# Edits to a minibinder against a plant serine/threonine-protein phosphatase

The target is a serine/threonine-protein phosphatase from Mesangiospermae.

Target sequence: DYLFLGDYVDRGQHSLETMSLLLALKVEYPQNVHLIRGNHEAADINALFGFRIECIERMGERDGIWTWHRMNRLFNWLPLAALIEKKIICMHGGIGRSINHVEQIENLQRPITMEAGSVVLMDLLWV

Starting binder: QLEQRFTPEDRRELRRLRREFHRELREYLRQLRSAGGEERRKILTRILLLKIDTIIEMRRATISSRSGLARIVRPQ

Backbone model:
């Protein structure tokens, strides 16, 4: 199994290539490739930090904005944390003060937007 | 209830979606052999959108995958 811990976009000028590879792996191995959501997998953030512009420059305004929206819809489906063999919890950020039980993460239901998120979501993505 | 355990029906649906993905991808790859310029760029965009849409459909088709927590177990 492979676990990826987020921030796939906004890390240089090749976010589209990174996503194209990771999404191909996820389609082929949906049970063995695990993509965890990072703070840059949110529309507000990746619009400010370069991914939206990358889409527009590479695909043109219309196709670029459309692709950016569709990619962010996918990001809303990414899990916020992973628990390996009931023993190891993996997340992009850290355990903040609002998180005392795994059930707090487990009970969040995807798809999740930043506006629907709670203090738990902010802690997971930014701590 | 375990979010990560795919039922046999879930696995069947994932295989169906992957087969459909490959069928559509093969058609786009055929189109790319004779495409250039703007046409090529549009086809590459459609391939990326196909990947995105397929993953969203895989998630929607498997209720066990909606939890914010992914549970990973070692395969046998």

All structures and binding effects here are computational predictions, and none was measured experimentally.

## Trial 1: I55Q

I55Q is predicted to be strongly deleterious relative to the reference, the best design so far, which here is the starting binder. In binder helix 2, I55 packs against target L23, K26, V27 and L74. The variant has no reliable pose, so its contacts are unknown, but a polar amide probably suits this largely hydrophobic patch poorly. The edit is dropped.

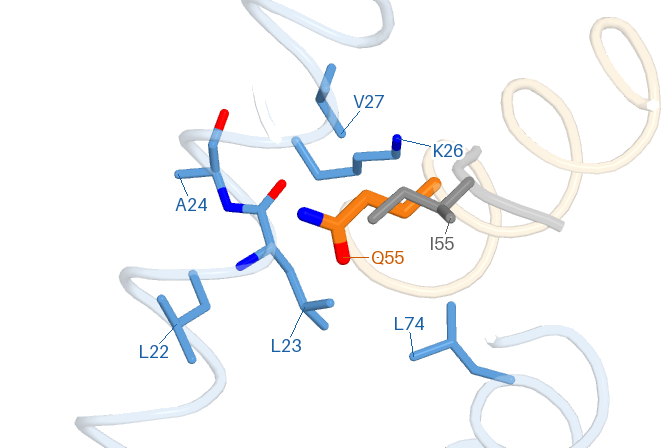
I55Q laid onto the earlier pose near target L23, K26, V27 and L74, with the old side chain gray, the new one orange and target residues blue. The close-ups each come from a single predicted structure, whose polar contacts are dashed; the text counts only contacts that most of the models share.

## Trial 2: A70V

A70V is predicted to be beneficial. In the binder's strand, valine keeps alanine's packing on target P79 and A82 and its backbone hydrogen bonds with target A81 and L83. Valine favors strand geometry and may fill the site better. Elsewhere, binder R59 and R60 are no longer close to positive target side chains, which may also help. This variant becomes the reference.

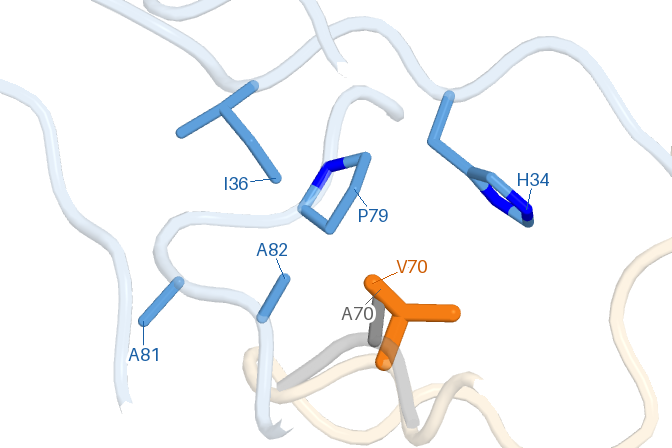
A70V with target P79, A81 and A82.

## Trial 3: R59Y + S67Q

With R59Y + S67Q, the binder is more likely to bind, by the model. In binder helix 2, R59 packs only on target W77, whereas tyrosine also reaches K26, L74 and L78. At binder loop position 67, glutamine retains packing on target E106 but loses serine's hydrogen bond to that residue's backbone. The broader aromatic packing is a plausible source of the gain, although neither edit is tested alone. Both enter the reference.

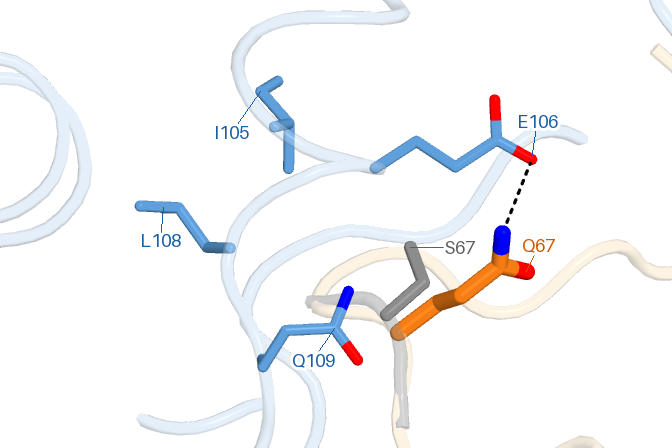
S67Q with target I105, E106, L108 and Q109.

## Trial 4: R41F + Y59K

The predicted effect of R41F + Y59K is strongly negative. Binder K59 only grazes target W77, giving up the tyrosine's packing. In the same helix, R41 lies at the edge of target R58, while F41 settles against target L16, E17 and S20. The pose shifts, and binder contacts with target P30 and Q31 are lost. Either edit could be responsible, and neither is kept.

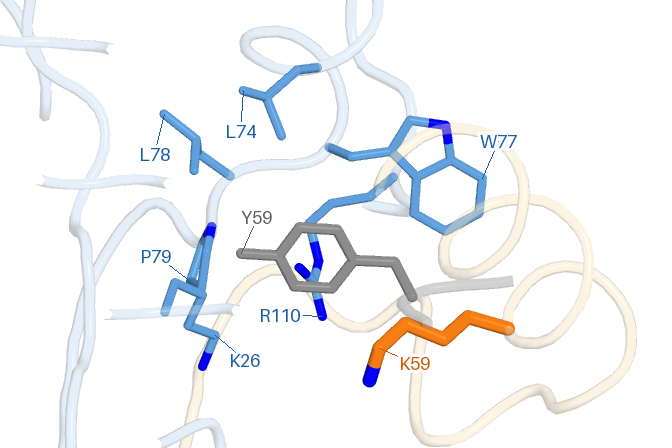
Y59K with target K26, L74, W77 and L78.

## Trial 5: Q67E + V73K

Q67E + V73K is predicted to be neutral. Binder E67 puts a negative charge near target E106 but preserves the backbone hydrogen bond to target R110. Binder position 73 makes only glancing contact with target E85 as either valine or lysine. Both loop sites may be exposed enough to tolerate a charge. The reference stands.

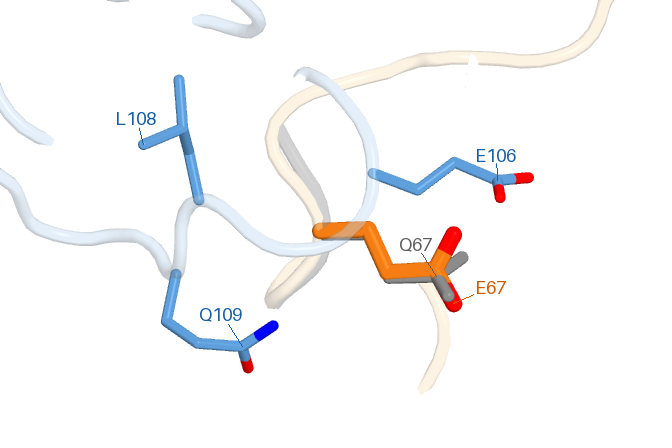
Q67E with target E106, L108 and Q109.

## Trial 6: Y59V + R66Y

Y59V + R66Y makes the binder much less likely to bind, by the model. Binder V59 still touches target W77 but no longer reaches K26, L74 or L78. In the binder loop, Y66 reproduces arginine's packing on target W77 and its backbone bond with target R110. The contacts point to the shortened side chain at 59, though R66Y may contribute. The pair is discarded.

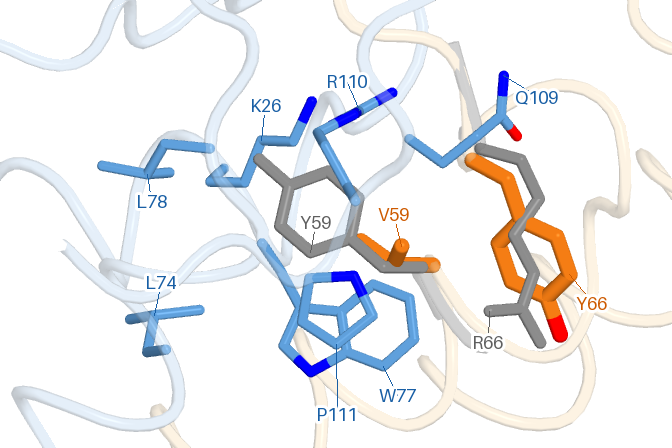
R66Y and Y59V with target K26, L74, W77, L78 and R110.

## Trial 7: L14N + I55W

L14N + I55W is predicted to be very harmful. In binder helix 1, N14 loses leucine's packing on target P30 and Q31. Binder W55 keeps target L23, K26 and L74 but trades V27 for P30. Tryptophan may be too bulky for the isoleucine's site, but its effect cannot be separated from the loss at 14. Neither edit is retained.

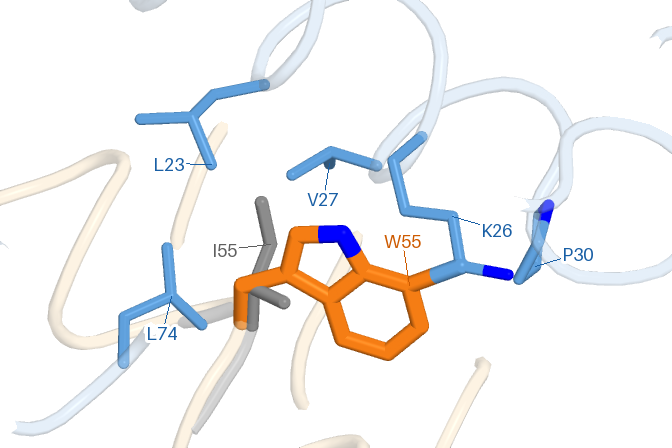
I55W with target L23, K26, V27, P30 and L74.

## Trial 8: M58H + V73N

For M58H + V73N, the predicted effect is large and negative. In binder helix 2, M58 packs on target V27 and P30, while histidine reaches only V27. Binder N73, like valine, merely brushes target E85. Binder R11 and L14 also lose their contacts around target P30 and Q31. A flexible, nonpolar methionine may suit this edge better, though the edits are not isolated. The reference is unchanged.

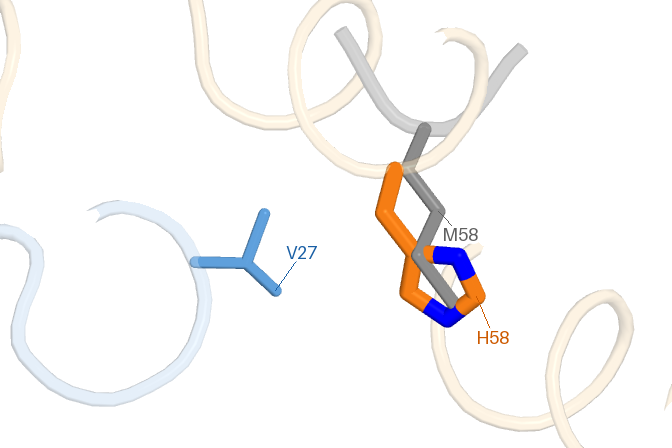
M58H near target V27, with the old binder laid onto the new pose.

## Trial 9: R18K

R18K is predicted to be harmless, with no gain. In binder helix 1, lysine packs on target E28 and hydrogen-bonds to its backbone just as arginine does, so one long, positive side chain appears to replace the other. The reference keeps R18.

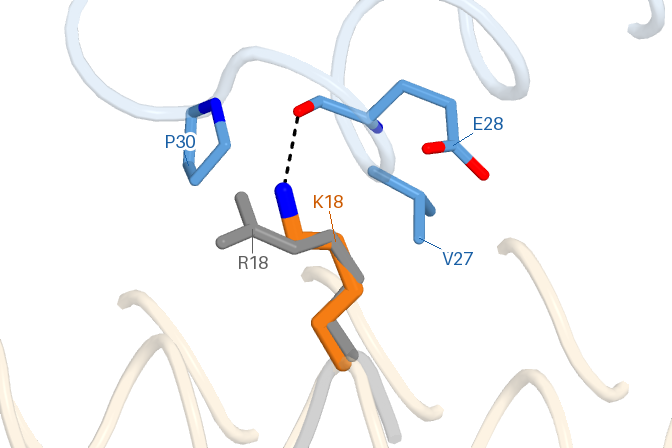
R18K with target V27, E28 and P30.

## Trial 10: R11Y + H22R

By the model, R11Y + H22R leaves the binder about as likely to bind. Both sites lie in binder helix 1. Y11 packs on target Q31 as arginine does, and R22 turns histidine's hydrogen bond with target E28 into a salt bridge. Competition from water may limit the value of that charge pair. Neither edit is adopted.

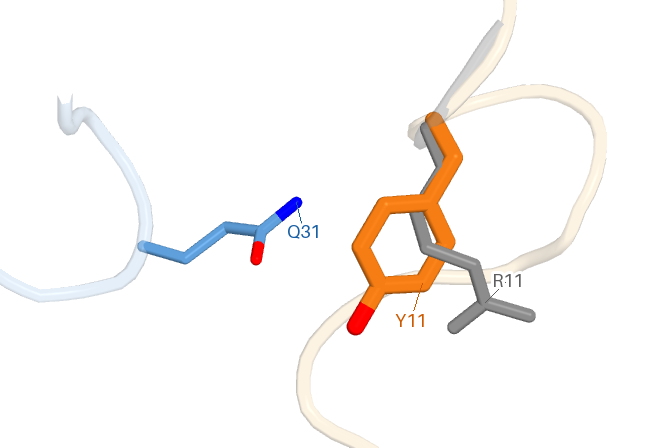
R11Y with target Q31.

## Trial 11: Q67R

The predicted effect of Q67R is negligible. Binder R67 keeps the packing on target E106 and the backbone hydrogen bond to target R110, without forming a salt bridge to the glutamate. As with Q67E, charge seems to matter little here. The reference keeps Q67.

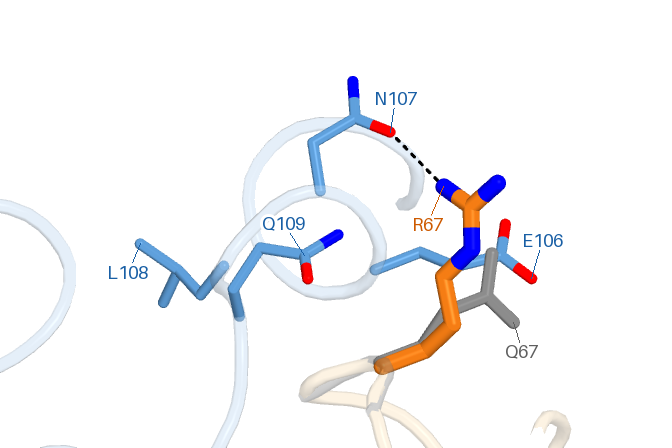
Q67R with target E106, N107, L108 and Q109.

## Trial 12: G68A

G68A is predicted to be neutral. In the binder loop, G68 makes backbone hydrogen bonds with target L80, A81, E106 and L108. Alanine loses the bond to E106 and adds packing on L80 and L108, changes that may offset each other. The edit is not carried forward.

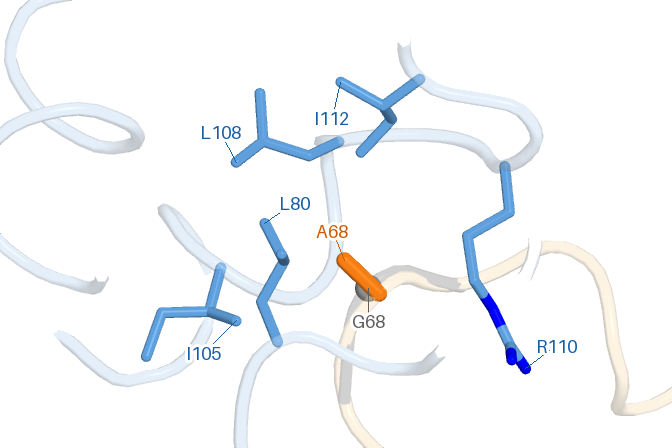
G68A with target L80, I105 and L108.

## Trial 13: D53N + I72Q

The D53N + I72Q variant is far less likely to bind, by the model. In binder helix 2, uncharged N53 loses aspartate's salt bridge with target R70. In the binder strand, I72 packs on target D1, H34 and I84 and pairs its backbone with L83 and E85, whereas glutamine makes only faint contact with D1 and L83. Either loss could explain the result, and both edits are dropped.

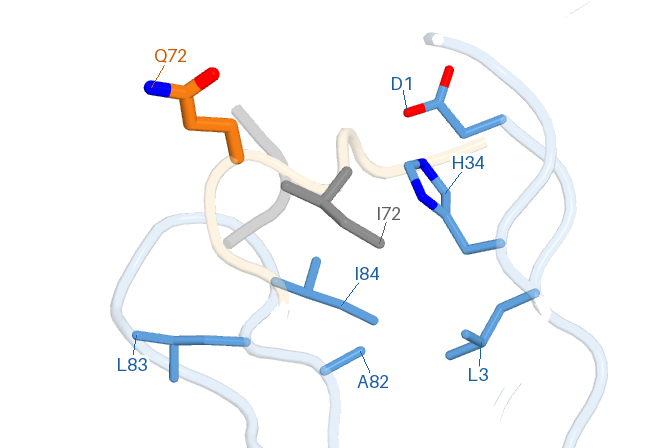
I72Q with target D1, H34, L83 and I84.

## Trial 14: E3R

E3R is predicted to be helpful. Near the binder's N-terminus, E3 forms a salt bridge with target K86, while arginine packs on target Q31 instead. Binder L2 gains a backbone hydrogen bond to target N32 and packing on target E85, and binder Q4 pairs its backbone with target Q31. This rearranged tail apparently outweighs the lost salt bridge and some lost helix 1 contacts. The variant becomes the reference.

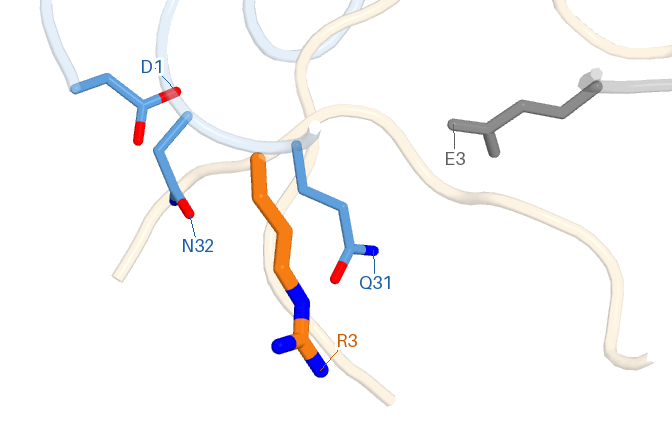
E3R near target D1, Q31 and N32, with the old binder laid onto the new pose.

## Trial 15: R18H

R18H has essentially no predicted effect. Binder R18, which now packs on target V27, gives way to a histidine that hydrogen-bonds to target E28. Together with R18K, this suggests a tolerant position. The reference stays as it is.

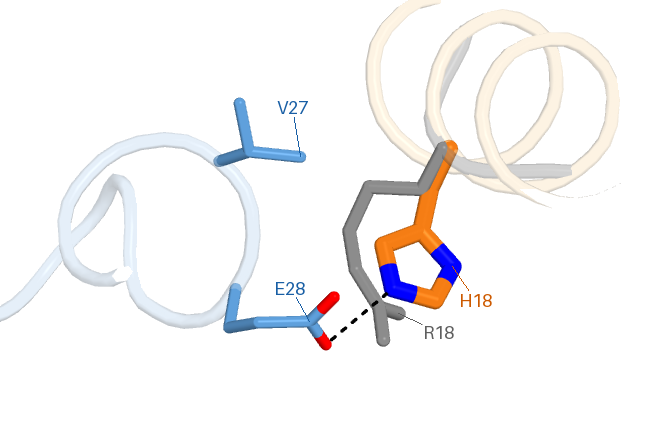
R18H with target V27 and E28.

## Trial 16: F6Y + I52A

F6Y + I52A is predicted to be deleterious. In the binder's N-terminal loop, Y6 packs on target Q31 as phenylalanine does. In binder helix 2, I52 contacts target R70, M71 and L74, but alanine reaches only L74. A gap in this packing is the likelier cause, although the edits are only tested together. Both are discarded.

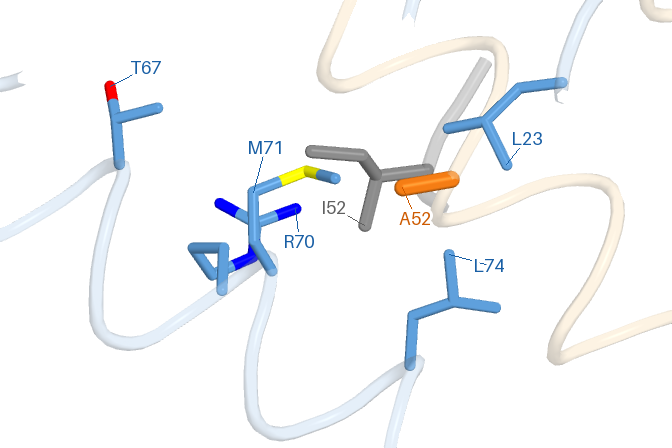
I52A with target R70, M71 and L74.

## Trial 17: F21R

The predicted effect of F21R is negative. In binder helix 1, F21 packs on target V27, while arginine finds no stable target contact. Binder R18 also leaves V27. The charged side chain probably fails to replace the ring's nonpolar cover of this valine. The reference keeps F21.

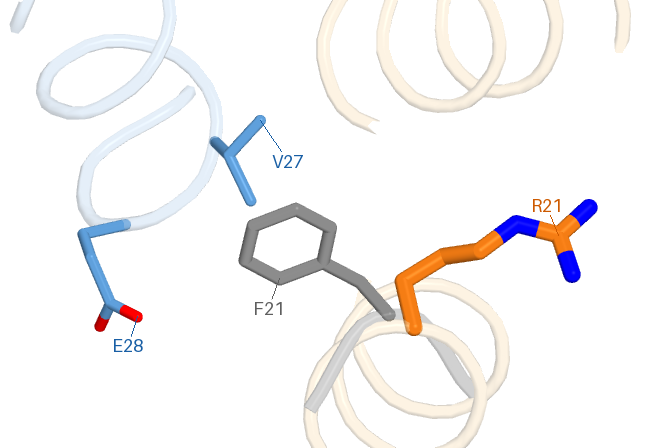
F21R with target V27 and E28.

## Trial 18: Q67P

Q67P is predicted to be neither helpful nor harmful. Binder P67 preserves packing on target E106 and the backbone hydrogen bond to target R110, although binder G68 loses its backbone bond with E106. The position appears to contribute mainly through its backbone. The edit is not adopted.

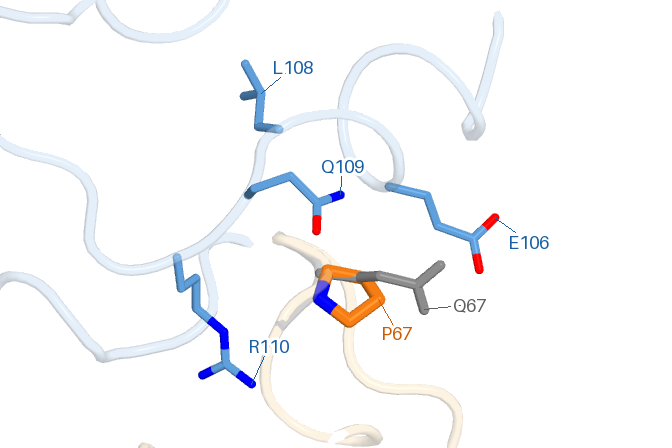
Q67P with target E106, L108, Q109 and R110.

## Final design

The best design carries E3R + R59Y + S67Q + A70V. By the model, it is much more likely to bind than the starting binder, and its interface is predicted with confidence.

Final binder: QLRQRFTPEDRRELRRLRREFHRELREYLRQLRSAGGEERRKILTRILLLKIDTIIEMYRATISSRQGLVRIVRPQ

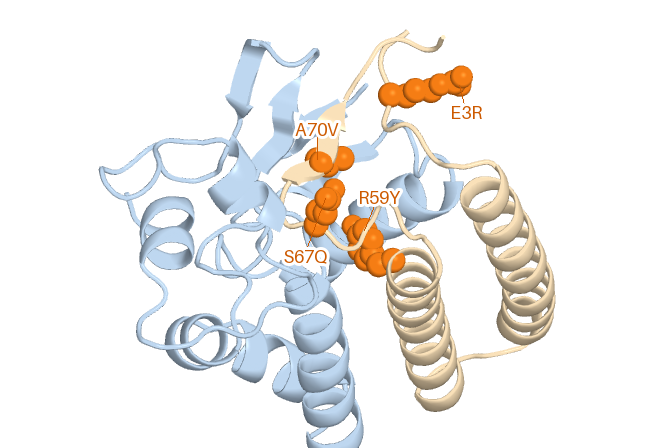
The final complex, with the target pale blue, the binder pale orange and side chains that differ from the start as orange spheres.

## What the target wants from a binder

The predictions favor nonpolar packing from binder helix 2 onto the target surface formed by L23, V27, M71, L74 and W77. The preferred binder residues are isoleucine at 52 and 55, methionine at 58 and tyrosine at 59, with D53 facing target R70. From helix 1, binder F21 helps cover target V27. Except for I55 and F21, the evidence for these positions comes from paired edits.

The predictions also favor a binder strand paired with the target backbone at A81, L83 and E85, with branched hydrophobic side chains at binder 70 and probably 72. At the binder's N-terminus, R3 is preferred to glutamate, apparently because the tail then lies along target Q31 and N32.

Binder positions 18 and 67 tolerate varied side chains, and 68 accepts alanine. The changes to avoid, by the model, are glutamine at binder 55 and arginine at 21, and, less certainly, tryptophan at 55, alanine at 52, lysine or valine at 59, and polar or charge-removing replacements of L14, D53, M58 and I72.